# Nanobody replacements against Weissella protein ab3b_00505

An aspartate on a helix, beside an aspartate-rich loop, marks this site on the nucleoid-associated protein ab3b_00505 from Weissella. Every structure and binding outcome here is computed, and none is measured experimentally.

Target: MFGGQNMQSMMKQVKKMQEQMQNEQEAIAATDYTGHAPSDVVLATFNGNRELKDLQINPEIVDADDVDGMSDMILVAVNDALQQIEADQQKRLGQYAPKGMF

Starting nanobody: QVQLQESGGGLVQPGGSLRLSCAASGFPIEFFSMSWVRQAPGKGLEVVSDIDKLGGKIYYADSVRGRFTISRDNAKNTLYLQMNSLKPEDTAVYYCAKIGRRGGVSRIAYRGPGTQVTVSS

In silico complex, binder last:
């Protein structure tokens, strides 16, 4: 054991890192992420907790004869937003833990 | 109101060229799959070429590959078919079609009245 001051200093650093990670997690949860379909025909907005907050659909793609086409564009926008969240989590939290621990 | 209007057909000699146009109104062609289909005398419909929505994949029937080119102008809301090296077997009524997919099945949702293409000596 190094000395009492070295142990206290190390524990302060660990505690500070835990607080920094929690602050980043809270910041991510408060961030909005908007996913895009091509030509912005669908916009899907999530927060960092992966809650869908808004879904905007261009009325010009709404067509009873092409329901699958509309569904495909929604999937593109949703998955684009989810990919943005994953990338931001890795960027902001990657220094604290390996991917997949959050 | 959805409307499709083909033009540019006519009589042409074998080896000649034609450019078909399809003016669309009531919907933006960019957002939907569009096709050229043809019907030769006494035959059923054949899909000649298809262009998927939003800059997607292009398809050509084997009988026209390398000779025909599908394209669209989103600003003019117009679909095109450039037909080169025409053969008598290309004689048909050519239709512009709006394609819809529903329940996993692709169908012609709308088509125009067609334009006649005749390839003859």
């Amino acid at each position: 054991m190094f000395g009492g001051q070295n142990m206290q200093s190390m524990m302060k650093q660990v505690k500070k890192m835990q607080e920094q990670m929690q602050n980043e997690q809270e910041a991510i949860a408060a961030t909005d992420y908007t996913g895009h379909a091509p030509s912005d025909v669908v916009l899907a907005t999530f927060n960092g907790n992966r809650e869908l907050k808004d879904l905007q659909i261009n009325p010009e793609i709404v067509d009873a004869d092409d329901v699958d086409g509309m569904s495909d564009m929604i999937l593109v926008a949703v998955n684009d937003a989810l990919q943005q969240i994953e990338a931001d989590q890795q960027k902001r939290l990657g220094q604290y833990a390996p991917k997949g621990m959050f | 109101q959805v409307q499709l209007q083909e033009s540019g057909g006519g009589l042409v000699q074998p080896g000649g060229s034609l450019r078909l146009s399809c003016a669309a109104s009531g919907f933006p062609i960019e957002f939907f799959s569009m096709s050229w289909v043809r019907q030769a005398p006494g035959k059923g419909l054949e899909v000649v070429s298809d262009i998927d929505k939003l800059g997607g994949k292009i398809y050509y029937a084997d009988s026209v590959r390398g000779r025909f080119t599908i394209s669209r102008d989103n600003a003019k809301n117009t679909l095109y078919l450039q037909m080169n090296s025409l053969k008598p077997e290309d004689t048909a009524v050519y239709y512009c079609a709006k394609i819809g997919r529903r329940g996993g099945v692709s169908r012609i949702a709308y088509r125009g009245p067609g334009t006649q293409v005749t390839v003859s000596s």

Numbering runs sequentially along each chain, without an antibody scheme. That aspartate is target Asp68, which meets the binder's CDR3 loop. Each design makes replacements in the incumbent, the best binder so far, and residues are the binder's unless assigned to the target.

## Glu30→Asp and Tyr110→Trp

What do a shorter acid and a larger ring do? Predicted binding is far weaker, with no reliable pose. Glu30 hydrogen-bonds to target Ser39, which aspartate may not reach, while Tyr110 only grazes target Asp65. Either replacement could be responsible.

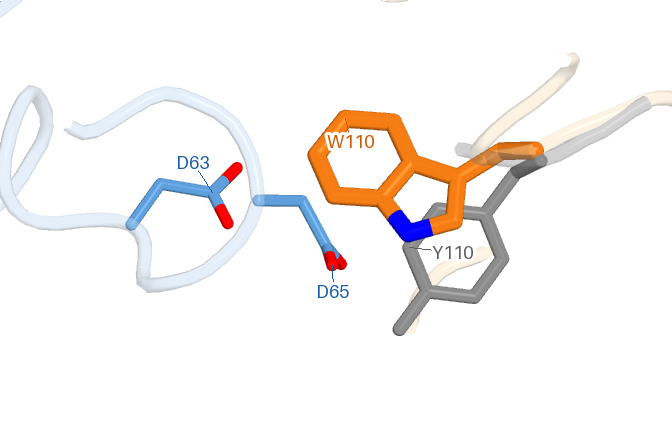
Tyr110→Trp overlaid on the earlier pose, with the old side chain gray, the new orange, and target Asp63 and Asp65 blue. Dashes in these pictures mark polar contacts in a single prediction; only those that persist from model to model count as bonds in the text.

## Glu30→His and Gly104→Lys

How do histidine and lysine fare? They are expected to hurt badly, and the binder's placement becomes uncertain. Histidine may lose the hydrogen bond to target Ser39, and lysine, despite its complementary charge, may distort the Gly104 backbone that bonds to target Asp68.

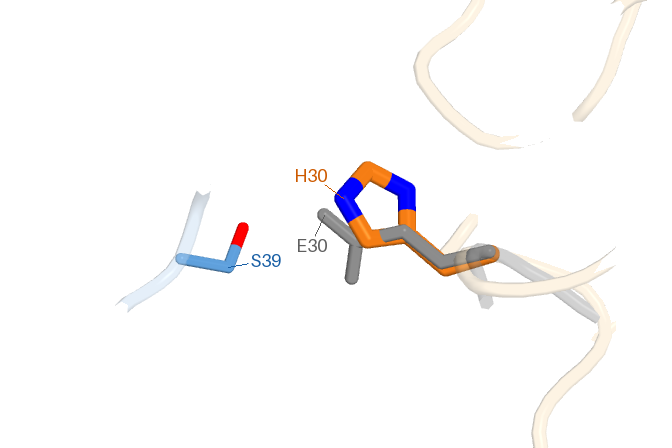
Glu30→His overlaid on the earlier pose, beside target Ser39.

## Lys53→Asn and Ala109→Tyr

What follows from removing a charge and adding a ring? The modelled interface deteriorates sharply, leaving no trustworthy pose. Lys53 merely brushes target Asp66 and Gly69, but Ala109 rests against target Asp65, where tyrosine may not fit.

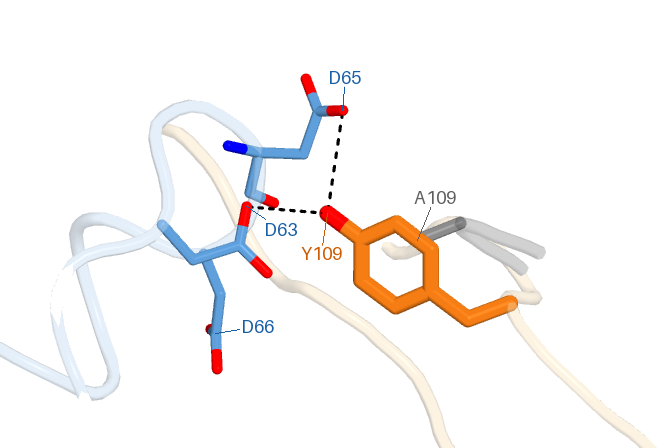
Ala109→Tyr with target Asp63, Asp65 and Asp66.

## Phe31→Trp and Gly103→Pro

What if CDR1 gains bulk and CDR3 stiffens? This is predicted to destabilize the complex greatly, and docking is unresolved. Tryptophan may crowd Phe31's place against target Val41, Glu60 and Ile61. Proline lacks an amide hydrogen, which could cost Gly103's backbone bond to target Asp68.

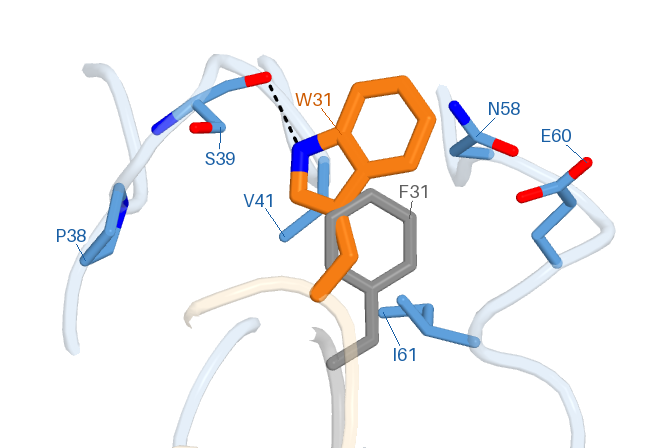
Phe31→Trp with target Val41, Glu60 and Ile61.

## Arg101→Pro, Arg102→Asn and Val105→Trp

How does this rewritten CDR3 perform? Predicted binding is much weaker, without a credible pose. Arg101 forms salt bridges with target Asp68 and Asp72, and its backbone hydrogen-bonds along target Asp65 to Asp68. Proline plausibly dismantles this network, whereas Arg102 and Val105 have only glancing contacts to lose.

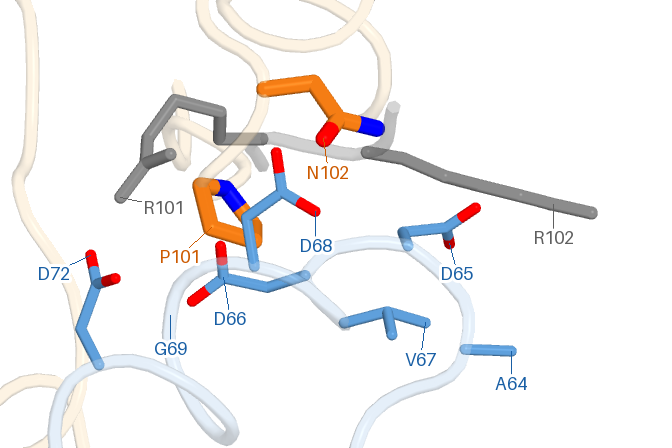
Arg101→Pro and Arg102→Asn overlaid on the earlier pose, near target Asp65, Asp68 and Asp72.

## Phe31→Tyr and Ala109→Phe

Do an added hydroxyl and a new ring help or hurt? They are expected to hurt severely, and no dependable pose emerges. The hydroxyl may sit poorly near nonpolar target Val41 and Ile61, or phenylalanine may crowd target Asp65.

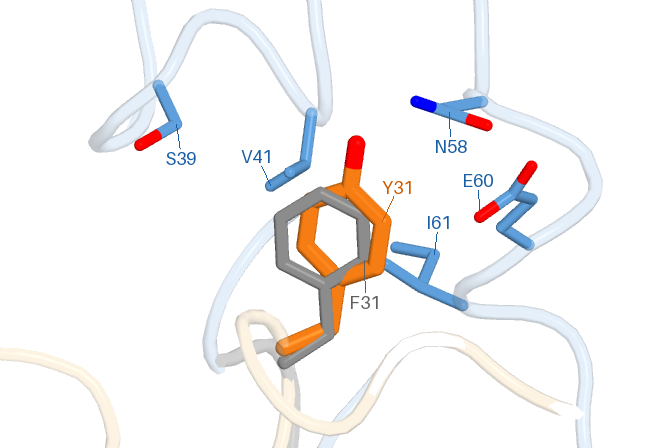
Phe31→Tyr overlaid on the earlier pose, near target Val41, Glu60 and Ile61.

## Phe32→Arg and Gly100→Ser

What does greater polarity bring? The modelled interface deteriorates heavily, its geometry uncertain. Phe32 lies against target Ile61, Asp63 and Asp66, and arginine's charge may not compensate for that flat surface. Serine could also constrain the loop beside Arg101.

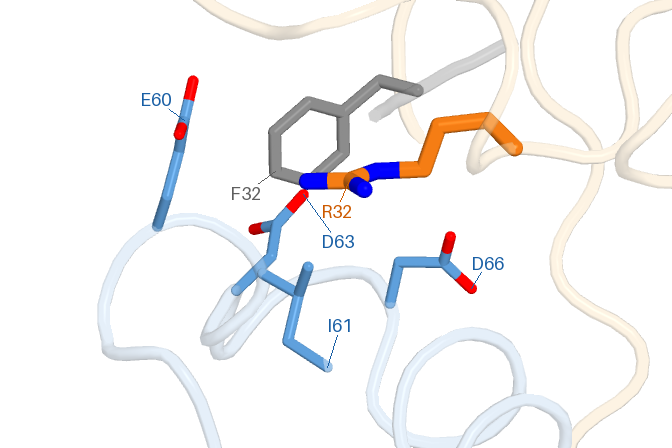
Phe32→Arg with target Ile61, Asp63 and Asp66.

## Gly100→Tyr and Ala109→Ser

What happens when two small residues grow? Predicted binding is far weaker, and the binder finds no convincing position. Gly100 skims target Asp65 and Asp66, perhaps leaving little room for tyrosine, while serine alters Ala109's contact with target Asp65.

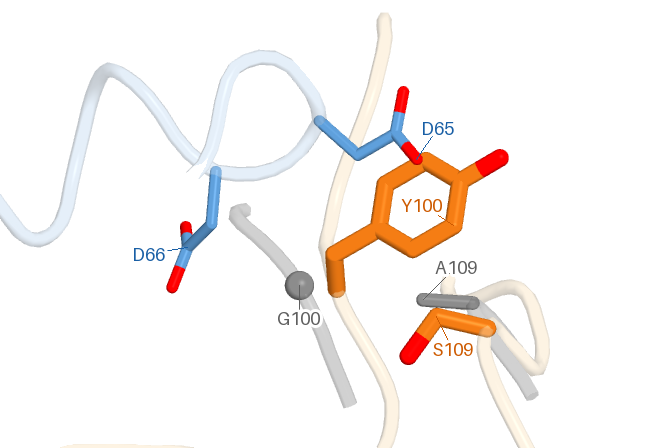
Gly100→Tyr and Ala109→Ser with target Asp65 and Asp66.

## Leu54→Val, Lys98→Arg and Gly103→Ala

What comes of three conservative replacements? They are predicted to destabilize the complex severely, leaving its arrangement unclear. Valine may fall short of target Pro38 and Met73, arginine may shift the salt bridge to target Asp63, and alanine may strain the backbone at target Asp68.

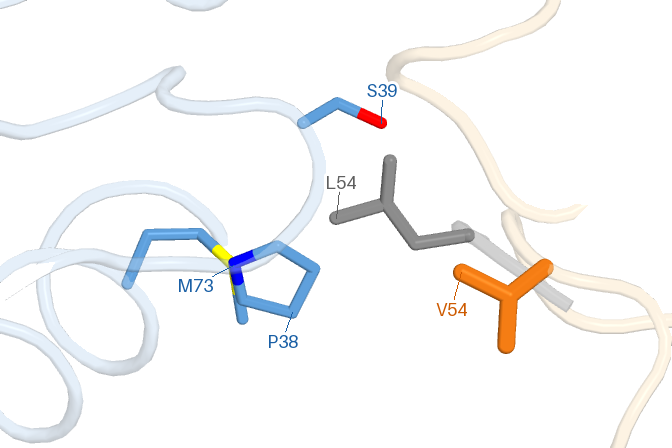
Leu54→Val overlaid on the earlier pose, near target Pro38, Ser39 and Met73.

## Pro28→Thr, Leu54→Tyr and Arg102→Glu

How do two hydroxyls and a charge reversal fare? Predicted binding is stronger, and this design becomes the incumbent. Thr28 hydrogen-bonds to target Glu60, where proline only made a packing contact. Tyr54 keeps leucine's contacts with target Pro38 and Met73 and adds target Ser39 and Val41, suggesting that a broad ring suits this largely nonpolar patch.

Glu102 settles against target Val67, whereas arginine only grazed the target. Meanwhile, Phe32 loses its contact with target Ile61. No single replacement can be credited with the gain.

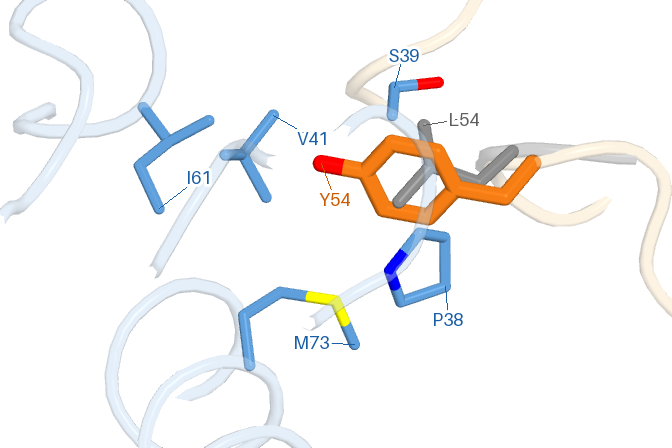
Leu54→Tyr with target Pro38, Ser39, Val41 and Met73.

## Phe31→Trp and Phe32→His

What do different rings do in CDR1? The modelled interface deteriorates greatly, with no reliable placement. Tryptophan may again be too large near target Val41 and Ile61, and histidine offers less surface against target Asp63 and Asp66.

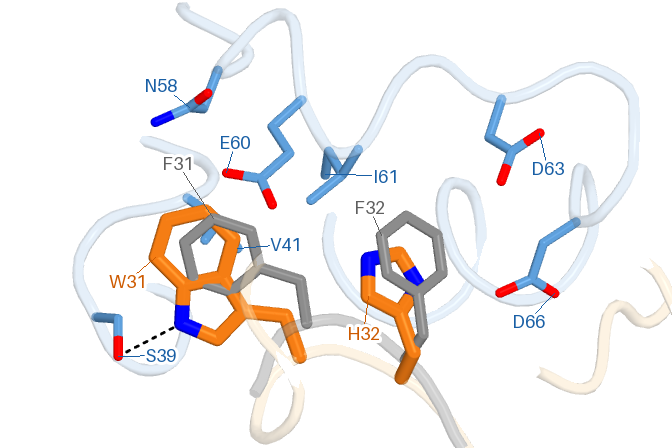
Phe31→Trp and Phe32→His with target Val41, Ile61, Asp63 and Asp66.

## Gly100→Arg and Val105→Lys

Does extra positive charge help or hurt? This pair is expected to hurt badly, and the pose is unresolved. The original residues lightly touch target Asp65, Asp66 and Asp68, so attraction seems plausible, but a disturbed loop shape may outweigh it.

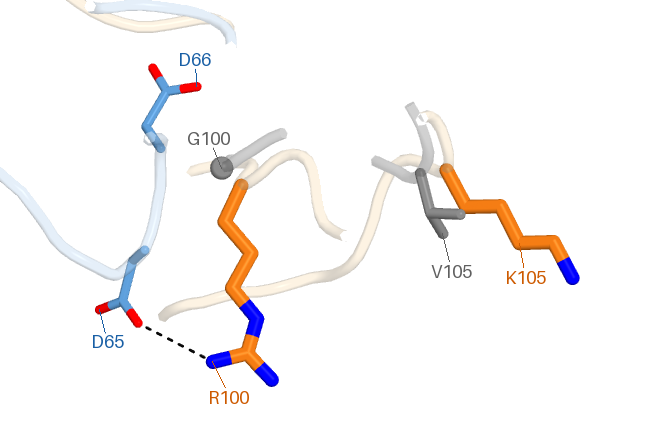
Gly100→Arg and Val105→Lys with target Asp65 and Asp66.

## Tyr54→Val and Gly104→Asn

What if one residue shrinks while another grows? Predicted binding is much weaker, with no settled pose. Valine probably cannot span tyrosine's patch around target Pro38 and Met73, and asparagine may disturb the backbone bond to target Asp68.

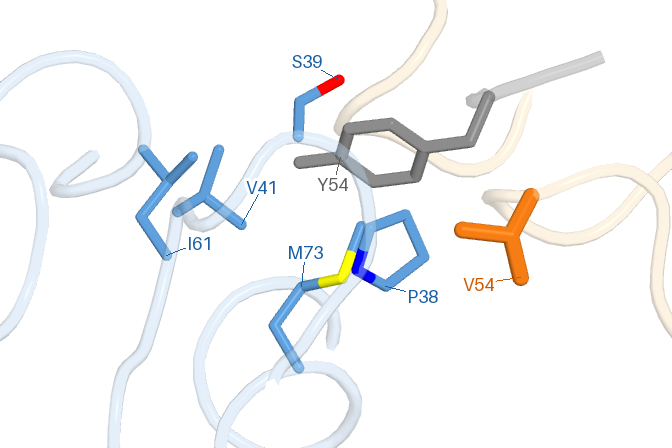
Tyr54→Val with target Pro38, Ser39, Val41 and Met73.

## Lys98→Asn and Gly103→Tyr

How do an amide and a ring affect CDR3? They are predicted to destabilize the complex greatly, and docking becomes uncertain. Neutral asparagine cannot keep Lys98's salt bridge to target Asp63, while tyrosine may displace the backbone from target Asp68.

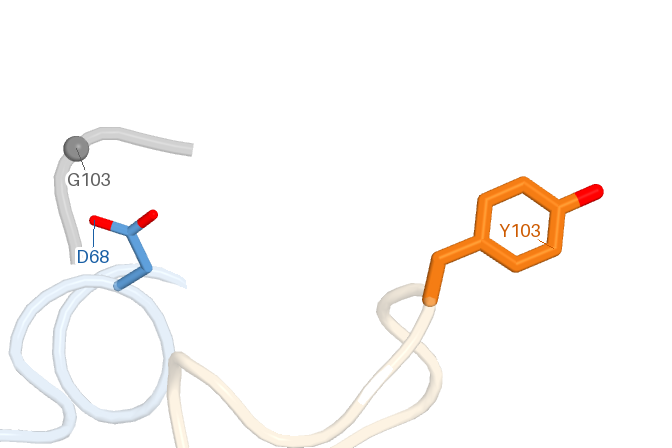
Gly103→Tyr overlaid on the earlier pose, beside target Asp68.

## Thr28→Pro, Lys53→Phe and Tyr54→Leu

What do two reversions and a phenylalanine yield? The modelled interface deteriorates sharply. Pro28 touches target Glu60 without the hydrogen bond, and Leu54 keeps only target Met73 from tyrosine's patch. Phe53 also leans on that methionine, and Arg107 gains a salt bridge to target Asp65, but these additions apparently cannot offset the losses.

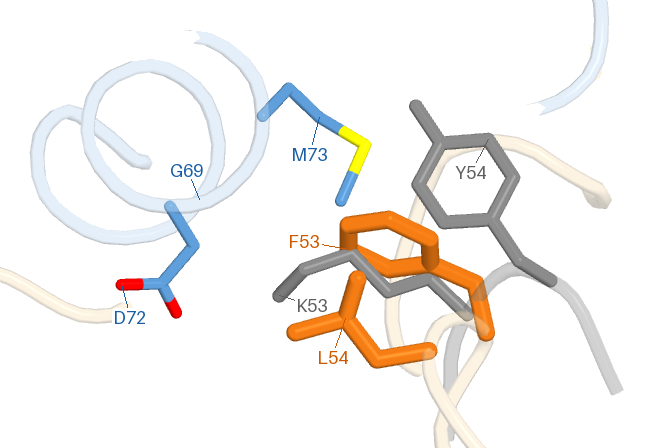
Tyr54→Leu and Lys53→Phe near target Gly69, Asp72 and Met73, with the old binder overlaid on the new pose.

## Lys53→Ala and Ser106→Thr

What follows from trimming a lysine and adding a methyl group? The modelled interface improves, making this design the incumbent. Lys53 only brushed target Gly69 and Met73, and Ala53 makes no lasting contact, nor does position 106 before or after. The contacts do not explain the gain.

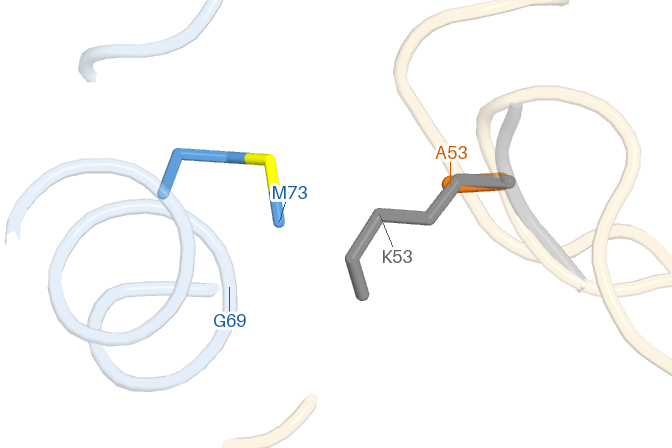
Lys53→Ala with target Gly69 and Met73.

## Tyr54→Ile and Glu102→His

How do isoleucine and histidine compare with the incumbent's residues? Predicted binding is far weaker. Ile54 retains target Pro38, Val41 and Met73 but loses target Ser39, and His102 still lies against target Val67. The missing ring may matter, though such similar contacts hardly explain so large a drop.

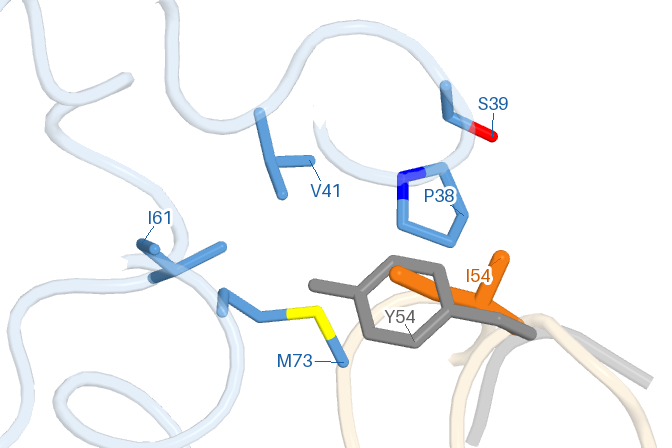
Tyr54→Ile with target Pro38, Ser39, Val41 and Met73.

## Gly100→Ile and Glu102→Ala

What do nonpolar neighbours for Arg101 bring? They are expected to hurt greatly, leaving no dependable pose. Branched isoleucine may restrict the backbone near target Asp65 and Asp66, and alanine offers less surface to target Val67.

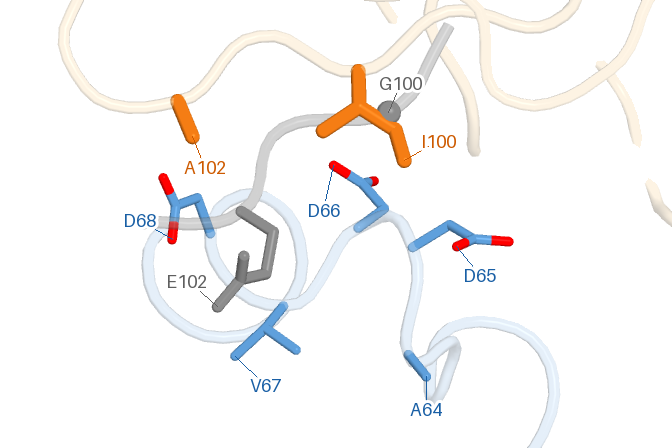
Gly100→Ile and Glu102→Ala overlaid on the earlier pose, near target Asp65, Asp66 and Val67.

## Phe31→His, Arg101→Lys and Gly103→Arg

What happens with a polar ring and different basic residues? Predicted binding is much weaker, and placement is unclear. Lysine keeps the charge but lacks arginine's forked tip, which may be needed to bridge target Asp68 and Asp72. Histidine is less hydrophobic against target Val41 and Ile61, and Arg103 sacrifices glycine's flexibility.

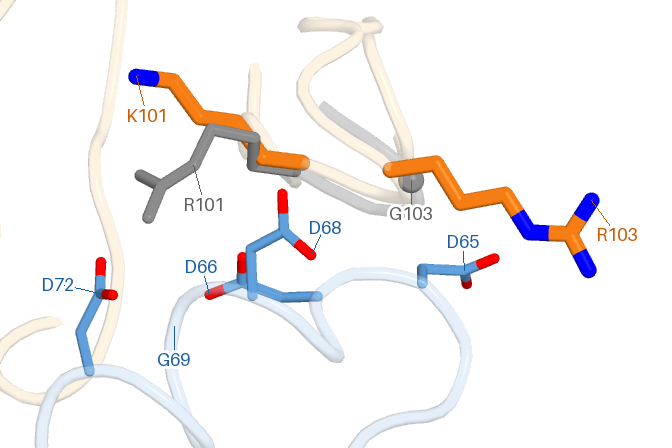
Arg101→Lys and Gly103→Arg with target Asp65, Asp66, Asp68 and Asp72.

## What this target wants from a binder

The best design carries Pro28→Thr, Lys53→Ala, Leu54→Tyr, Arg102→Glu and Ser106→Thr. Its predicted binding is far stronger than the starting nanobody's, with moderate confidence in the interface.

Final nanobody: QVQLQESGGGLVQPGGSLRLSCAASGFTIEFFSMSWVRQAPGKGLEVVSDIDAYGGKIYYADSVRGRFTISRDNAKNTLYLQMNSLKPEDTAVYYCAKIGREGGVTRIAYRGPGTQVTVSS

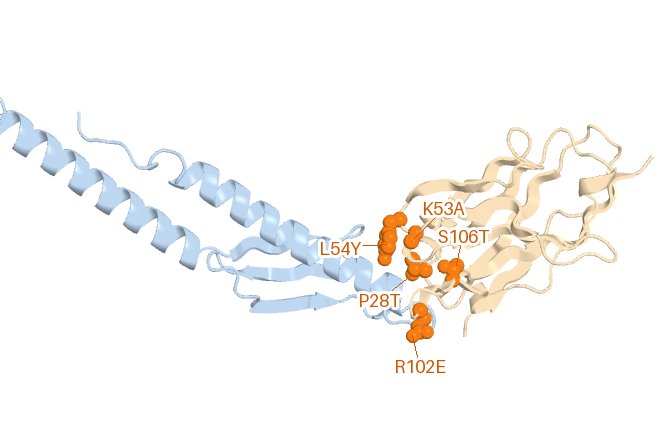
The final complex, with the target pale blue, the binder pale orange, and side chains that differ from the start as orange spheres.

Along the target's acidic stretch, the predictions favor precisely placed charges and an accessible backbone. Lys98 pairs with target Asp63, Arg101 bridges target Asp68 and Asp72, and Gly103 and Gly104 offer backbone hydrogen bonds to target Asp68. Small residues appear to suit positions 100 and 109.

Elsewhere they favor aromatic surfaces: Phe31 against target Val41 and Ile61, Phe32 against target Asp63 and Asp66, and Tyr54 across target Pro38, Ser39, Val41 and Met73. Polar Thr28 and Glu30 supply hydrogen bonds to target Glu60 and Ser39, respectively.

The predictions argue against replacing the CDR3 glycines, enlarging Ala109, exchanging the contacting CDR1 phenylalanines, shrinking Tyr54, or adding positive charge simply because the site is acidic. Every design combines replacements, so each preference for a single position remains an inference.